Recognition of a bacterial antitoxin subunit by an antibody Fv

A lysine on one of the target's helices was the most distinctive residue of the site: the starting antibody met it with a salt bridge, a backbone hydrogen bond and an aromatic ring. The target was the antitoxin subunit of a bacterial toxin-antitoxin system. All structures were generated by a model, and all effects on binding were predicted from them rather than measured.

Target sequence: MLQLIDIKLEIDRHIKRIEAILPDIQNWLPLQKEDLDDTEKVKTIDSFIYRFTKIQDKMGEKLFPAVLKEFQEYKPNMPLIDVLNKLEKFELIDNVDMWIDFRKLRNNLTHDYPDNEAEIIETINLSITTYFKMKNIYLKMLNATGVY

Starting Fv: VH: DVQLQESGPSLVKPSQTLSLTCSVTGDSIIRRSMSWIRKFPGNRLEYMGYVFSKDLKSYNPSLKSRISITRDTSKNQYYLDLNSVTTEDTATYYCANSLLVYWGQGTLVTVSA VL: DIVLTQSPATLSVTPGNSVSLSCRASQSLWGMLHWYQQKSHESPRLLIKYANIRTSGIPSRFSGSGSGTDFTLSINSVETEDFGMYFCQQGVSYPDTFGGGTKLEIK

A model of the two together, with the target as the first chain:
Amino acid sequence: MLQLIDIKLEIDRHIKRIEAILPDIQNWLPLQKEDLDDTEKVKTIDSFIYRFTKIQDKMGEKLFPAVLKEFQEYKPNMPLIDVLNKLEKFELIDNVDMWIDFRKLRNNLTHDYPDNEAEIIETINLSITTYFKMKNIYLKMLNATGVY
Amino acid sequence: DVQLQESGPSLVKPSQTLSLTCSVTGDSIIRRSMSWIRKFPGNRLEYMGYVFSKDLKSYNPSLKSRISITRDTSKNQYYLDLNSVTTEDTATYYCANSLLVYWGQGTLVTVSA
Amino acid sequence: DIVLTQSPATLSVTPGNSVSLSCRASQSLWGMLHWYQQKSHESPRLLIKYANIRTSGIPSRFSGSGSGTDFTLSINSVETEDFGMYFCQQGVSYPDTFGGGTKLEIK
Repeated sequence: MLQLIDIKLEIDRHIKRIEAILPDIQNWLPLQKEDLDDTEKVKTIDSFIYRFTKIQDKMGEKLFPAVLKEFQEYKPNMPLIDVLNKLEKFELIDNVDMWIDFRKLRNNLTHDYPDNEAEIIETINLSITTYFKMKNIYLKMLNATGVY
Repeated sequence: DVQLQESGPSLVKPSQTLSLTCSVTGDSIIRRSMSWIRKFPGNRLEYMGYVFSKDLKSYNPSLKSRISITRDTSKNQYYLDLNSVTTEDTATYYCANSLLVYWGQGTLVTVSA
Repeated sequence: DIVLTQSPATLSVTPGNSVSLSCRASQSLWGMLHWYQQKSHESPRLLIKYANIRTSGIPSRFSGSGSGTDFTLSINSVETEDFGMYFCQQGVSYPDTFGGGTKLEIK
């Protein structure tokens, strides 16, 4: 319980920051190639990428194990795949493949694709919708563990 | 100038596989990802799933055992395969980009003996 | 799955009058709801994103409001080209879902 509260505070700081900039990005969607020529948009997009990455990492590395610990289902050094399988069993994520897809998307956001601005743009566009799916999972886990 | 166009058979027999193609012309931004949506008689829409890359796909759980969404980037084409169809799979099928902003015109597929 | 309930199912209006279409979600969407228009023999067209942001090129007579579970699409001074189907859509919880639609028709 106390561990979950500390993890919640960490994630909430990133959520607060990302949601302060999201209205600007939402106005620009769908992003176009020309948007990458606007320095202020690029700064805002880079902030989104940073916060998205931090939220996803903290959920997978800290929140998911801590939630299983509250359910008495966590073993020390439990592989991520086993953590995800148990969360799916508890219906806290839709399926393991969904979270693995979020991680692949997160990795695509952090790689430099020097020759394909269209690829970068579409990765960012997909990440905006993915953020809200991650937030929904986050809030479901807080509710399931009684941490508001 | 982005255009999406669905193609494939308009009639499929029960128990067969429904196979559709989405062809993309114009802006290359859309060519990275594609969603499939269907509209049943009576105007009910169902999100079927998407493909972003070979390794990044997502399927509606209600269809997971029967659906495959793939792509061929060299042809700018995306494919929907739905196995073991029944008359309840009769619908208009659309492809759309990941944000559901650009949609194809839709293709009616009737499943009938 | 998040259920989106649209009402009314059919709305008859004389051109020039204003209307409101309702979408209610089975759980909070925090404003992450989108509105589509589909005219006969056309593909869906995104009108309003994120509850209240008009998509580029959408006339100002369309507006959206709401948060949480209750959302409204308003059309001020309906024009003849506005008749057709209207759908709400959410992407907050997988799978994405749509409302059952409201048919806007001439009175």

Numbering runs sequentially along each chain, not by an antibody convention. Antibody residues are marked VH or VL, and unmarked residues belong to the target.

The lysine, K133, was engaged by VL D96, VL G91 and VL Y94. Nearby, VL W30 lay against K135, N136 and L139. VH covered E119, E122 and L126 and reached across to K104. Each step was compared with the parent sequence, meaning the best design up to that point.

The first step, VH D55T in CDR-H2, was predicted to be severely damaging. Threonine kept the backbone hydrogen bond to K104, but other contacts shifted. VL Y94 gained M98, while VH L99 left L29 and VL G91 lost its bond to K133. Removing a negative charge near K104 may have unsettled the fit, although the local contacts did not explain so large an effect.

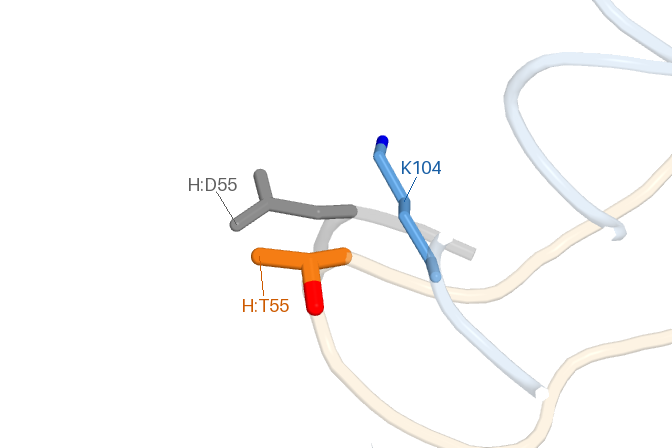
VH D55T is shown beside K104, with the old side chain in gray, the new one in orange and target residues in blue. The close-ups each come from a single predicted structure, whose polar contacts are dashed; the description keeps to bonds found in a majority of the models.

VL G91L, in CDR-L3, was favored by the calculation and became part of the parent sequence. Leucine made the same backbone hydrogen bond to K133 as glycine. Across the interface, VH R31 settled against A118 and E119 and VH S33 gained a backbone bond to E122, while VH I29 left A118 and I121 and VH R32 drew back from E122. Leucine added no evident contact of its own, so it may have helped by restricting a flexible loop.

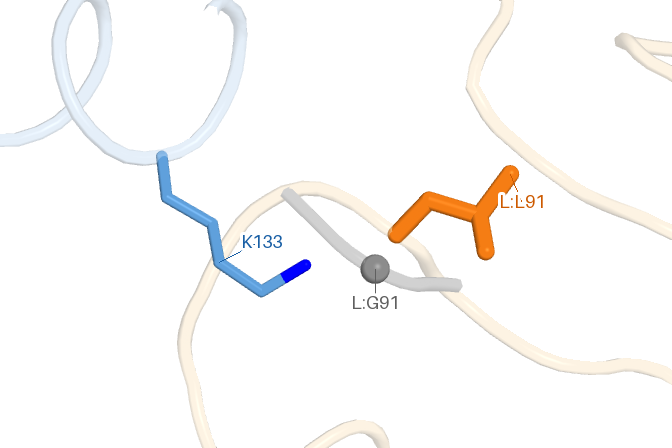
VL G91L is shown with K133.

The pair VH Y50W and VL D96G was strongly disfavored by the calculation, and no reliable bound arrangement emerged. In the parent sequence, VH Y50 of CDR-H2 rested on L126 and VL D96 of CDR-L3 formed the salt bridge with K133. The larger ring may have crowded its surroundings, and glycine could not balance the lysine's charge. Either edit could have been responsible.

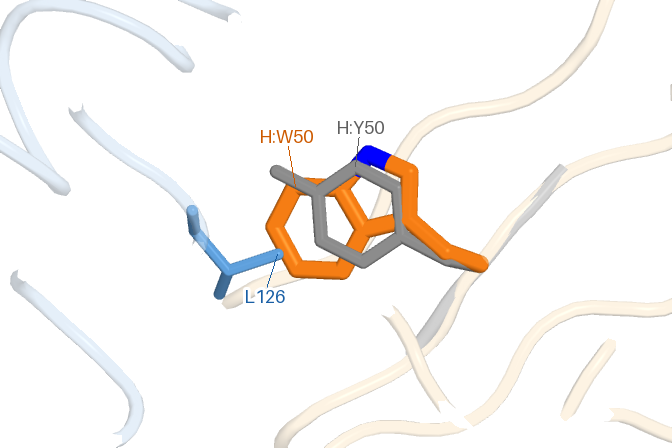
VH Y50W is shown near L126, with the variant superimposed on the parent's pose.

With VL W30E and VL M32L, both in CDR-L1, the Fv was predicted to bind far more weakly. Glutamate formed a salt bridge with K135 but gave up the tryptophan's packing on K135, N136 and L139. Leucine touched F132 as methionine had, and VL Y50 joined it there. The hydrogen bond from VL Q27 to N136 was lost, as were the contact of VH R31 with A118 and the backbone bond of VH S33. An exposed ion pair was probably a poor exchange for a broad ring, though the two edits were not separated here.

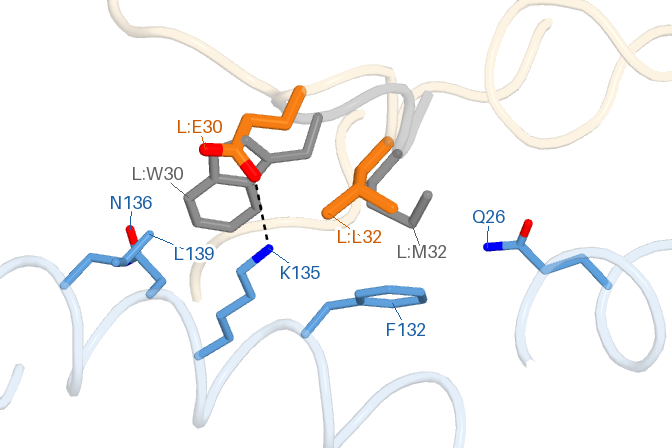
VL W30E and VL M32L are shown with Q26, F132, K135, N136 and L139.

VH D55E was predicted to be tolerated, with no clear gain, and the parent sequence stayed as it was. The backbone bond to K104 persisted, and neighboring VH L56 picked up N108. Set beside the threonine result, this suggested that negative charge mattered more here than side-chain length.

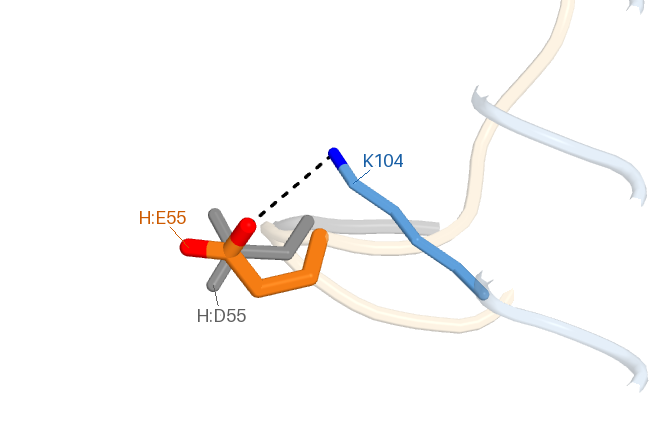
VH D55E is shown with K104.

The calculation disfavored VH S33T combined with VH S58D. In CDR-H1, threonine preserved the serine's hydrogen bonds to E122 but not its close packing. In CDR-H2, VH S58 had grazed D101, whereas aspartate grazed M98. A new salt bridge from VH R32 to E122 and a contact between VL W30 and F132 did not compensate. The added methyl group may have fitted poorly, or the new acid may have been repelled by D101.

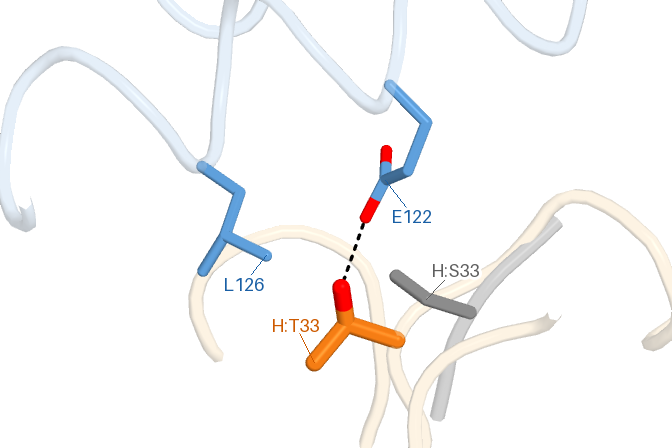
VH S33T is shown with E122 and L126.

VH D55W together with VH L56D was predicted to be highly damaging, and the model could not place the Fv with confidence. The parent's VH D55 had bonded to K104 through its backbone, and VH L56 had lain against K104 and L105. The edits replaced an acid with a bulky ring and put a charge where a hydrocarbon had packed. Both were plausible liabilities, and their shares remained unknown.

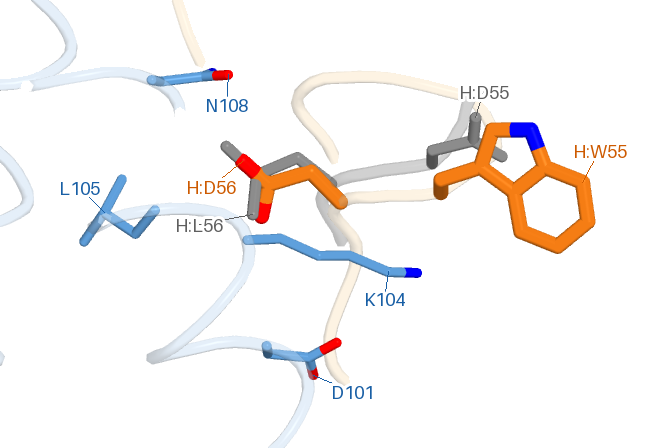
VH D55W and VH L56D are shown near D101, K104, L105 and N108, with the variant superimposed on the parent's pose.

VL W30D on its own was predicted to weaken binding. Like glutamate before it, aspartate traded the packing on K135, N136 and L139 for a salt bridge with K135. The design fell behind even though VH R31 gained a salt bridge with E119 and VL L91 reached T129. This single edit supported the inference that covering the patch was worth more than pairing with its charge.

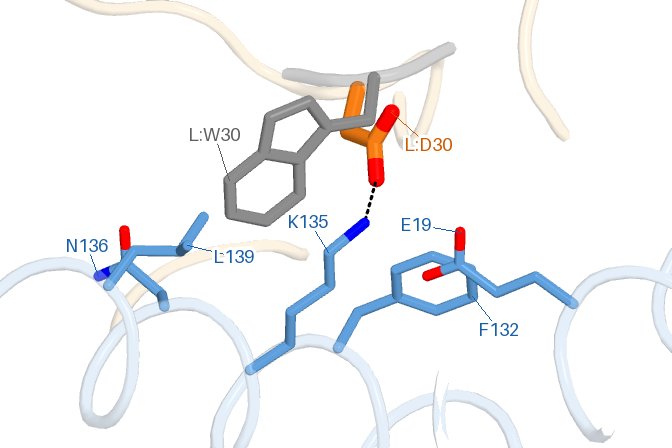
VL W30D is shown with E19, F132, K135, N136 and L139.

The combination of VL K49V and VL S93E was heavily disfavored by the calculation and yielded no dependable complex. VL K49, a framework residue, had donated hydrogen bonds to the backbone of Q26, N27 and L29, which a valine side chain cannot do. VL S93 in CDR-L3 had only brushed D94, K133 and N136, and glutamate there may have been repelled by D94. Neither edit could be singled out.

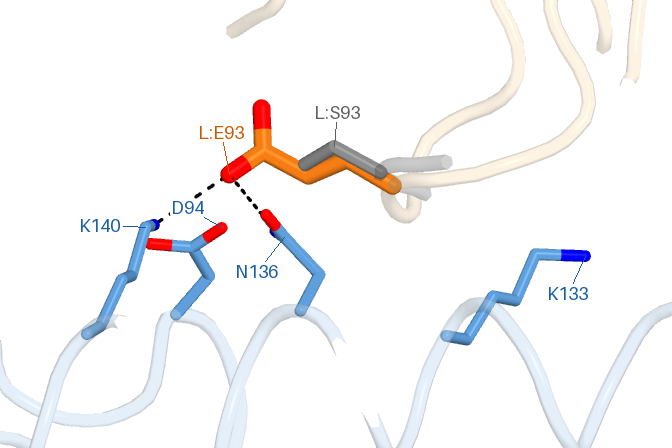
VL S93E is shown with D94, K133, N136 and K140.

Shortening a CDR-L3 side chain by VL V92A was predicted to be damaging. Valine had packed on N136, whereas alanine only skimmed F132, K133 and N136, and VL Y94 lost its hold on K133. VL M32 and VL L91 gained T129, and VH R31 paired with E119, but these did not make up the difference. The valine's bulk probably helped seat the loop against the helix.

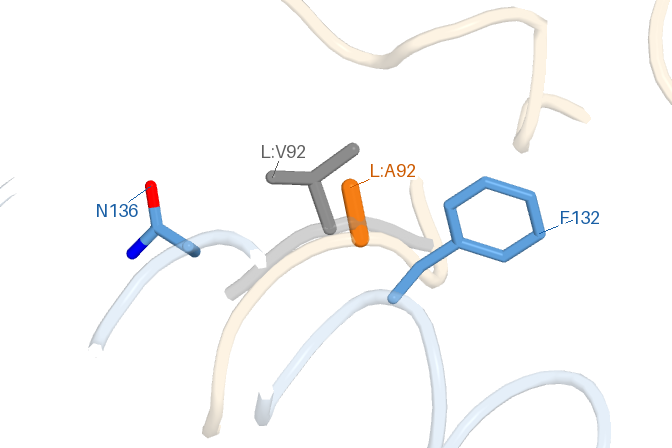
VL V92A is shown with F132 and N136.

VH R31S with VH D55E was predicted to bind more tightly, and both edits entered the parent sequence. In CDR-H1, serine gave up the arginine's hydrogen bond to N116 but still packed on A118 and E119. Glutamate kept the backbone bond to K104. Since VH D55E alone had been neutral, the gain pointed to VH R31S or to the combination. No new contact explained it, but a short side chain may have cost less to immobilize than arginine.

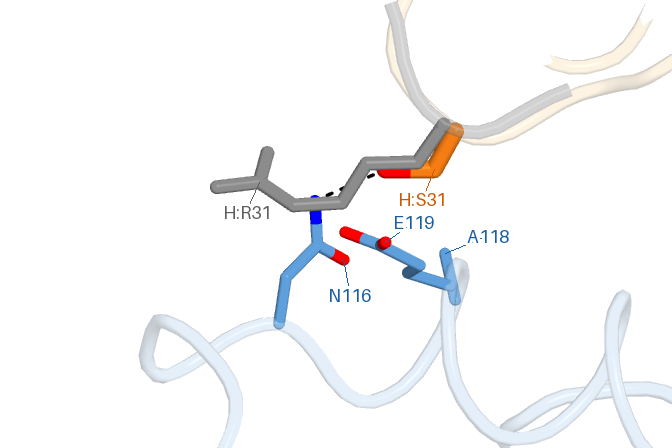
VH R31S is shown with N116, A118 and E119.

VH R32Y paired with VH Y50N was disfavored by the calculation. By now VH R32 in CDR-H1 made only glancing contact with E122, and tyrosine packed on E119 and E122 and hydrogen-bonded to E119. Asparagine, however, lost the slight contact of VH Y50 with L126. VH S31 lost its packing on E119 and VH S33 on E122, while VH L56 moved from K104 to D101. The new ring may have displaced its neighbors, or the old one may have supported them.

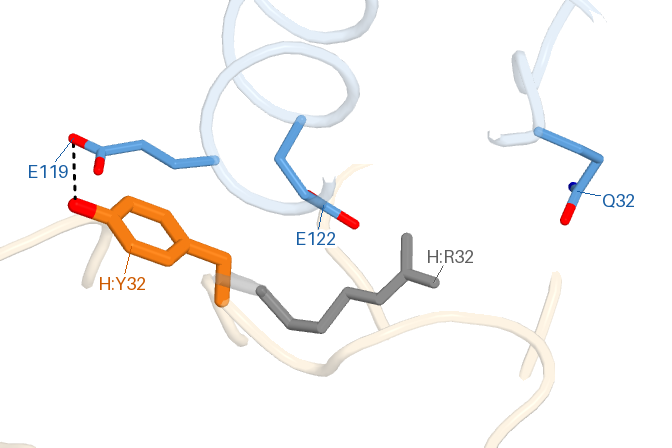
VH R32Y is shown with the target's Q32, E119 and E122.

Weaker binding was predicted for VH R32N with VH L99F. Asparagine lay only loosely by A118, E119 and E122. In CDR-H3, phenylalanine added L29 to the leucine's contacts with P30 and N125. Meanwhile VH S31 came away from A118 and E119, and VH S33 lost its backbone bond to E122. As in the previous step, loosening of CDR-H1 may have outweighed a local gain, though it could not be traced to one edit.

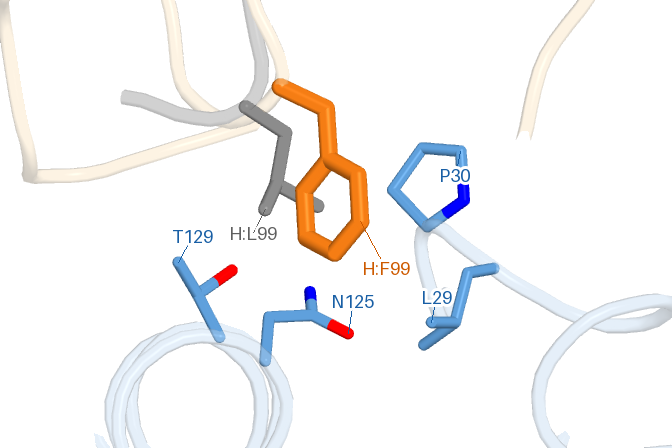
VH L99F is shown with L29, P30, N125 and T129.

The single CDR-H3 edit VH S98Y was predicted to be damaging. Tyrosine kept the serine's contact with L126 and added a hydrogen bond to T129, but VH F52 lost T123. The ring may have been too large to fit without shifting the adjacent packing.

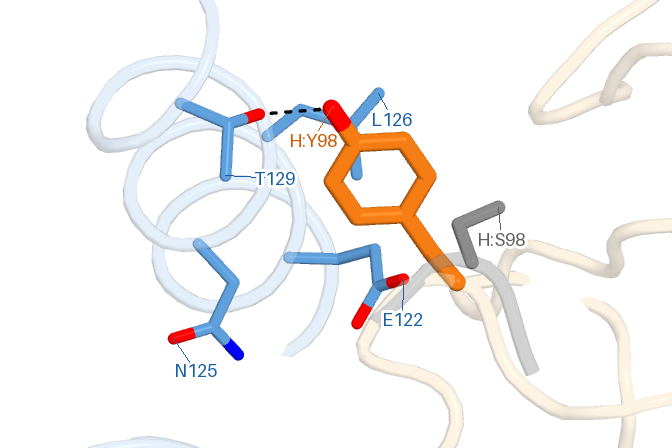
VH S98Y is shown with E122, N125, L126 and T129.

The calculation disfavored VH S33A. Alanine kept the backbone bond to E122 and packed on E122 and L126, but it could not make the serine's side-chain hydrogen bond. VH E55 also lost its bond to K104. A hydroxyl facing the E122 carboxylate appeared to be worth more than extra nonpolar contact.

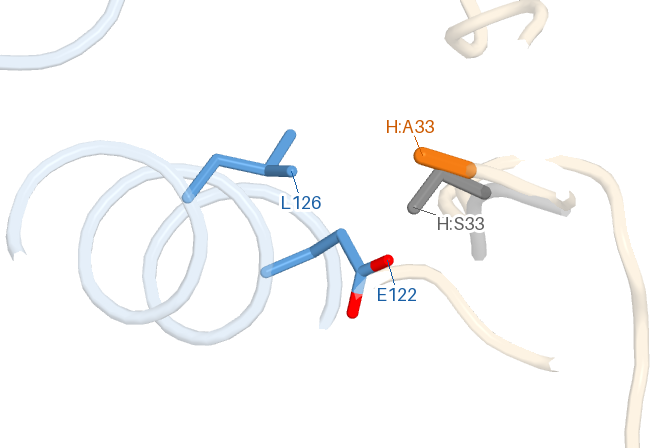
VH S33A is shown with E122 and L126.

VH L56I, in CDR-H2, was predicted to be tolerated without improving on the parent sequence, and it was not kept. Leucine had packed on K104, and isoleucine packed on N108 instead. This position seemed to accept either shape of aliphatic side chain.

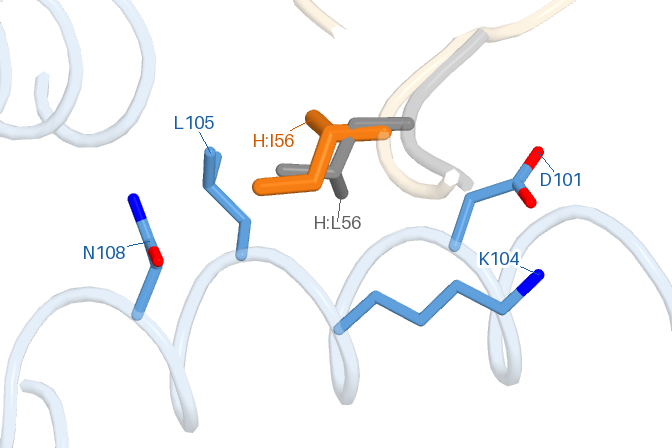
VH L56I is shown with D101, K104, L105 and N108.

The best design overall carried VL G91L, VH R31S and VH D55E. It was predicted to bind much more tightly than the starting Fv, and its interface was modelled with confidence.

Final Fv: VH: DVQLQESGPSLVKPSQTLSLTCSVTGDSIISRSMSWIRKFPGNRLEYMGYVFSKELKSYNPSLKSRISITRDTSKNQYYLDLNSVTTEDTATYYCANSLLVYWGQGTLVTVSA VL: DIVLTQSPATLSVTPGNSVSLSCRASQSLWGMLHWYQQKSHESPRLLIKYANIRTSGIPSRFSGSGSGTDFTLSINSVETEDFGMYFCQQLVSYPDTFGGGTKLEIK

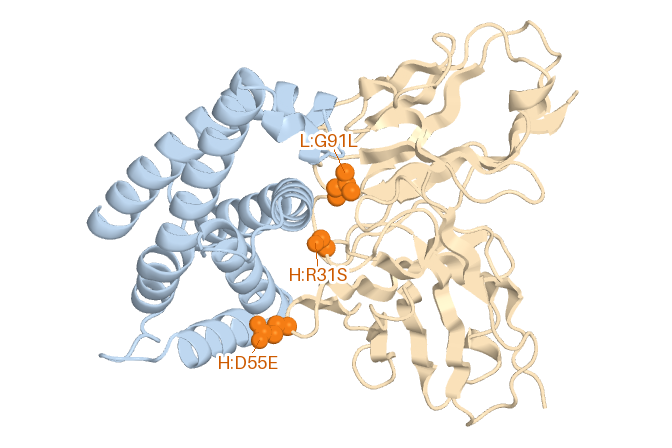
The final complex is shown with the target in pale blue, the Fv in pale orange and the side chains that differ from the start as orange spheres.

Against this target, the predictions favored broad packing by VL on the helix around K133. That meant tryptophan at VL 30 over K135, N136 and L139, valine at VL 92 against N136, and leucine over glycine at VL 91. The salt bridge from VL D96 to K133 and the bonds from VL K49 to the backbone of Q26, N27 and L29 also looked worth keeping, although they were altered only in pairs of edits.

On the VH side, the predictions favored small polar residues, with serine at VH 33 bonding to E122, serine at VH 98 beside L126 and, less certainly, serine at VH 31. Near K104 they favored either acid at VH 55 and leucine or isoleucine at VH 56. VH F52 and VH L99 supplied further packing, around L126 and P30 respectively. The calculation argued against trading the VL tryptophan for a salt bridge, removing the acid at VH 55, or enlarging VH 98. More generally, it did not reward new contacts that came at the expense of neighboring ones.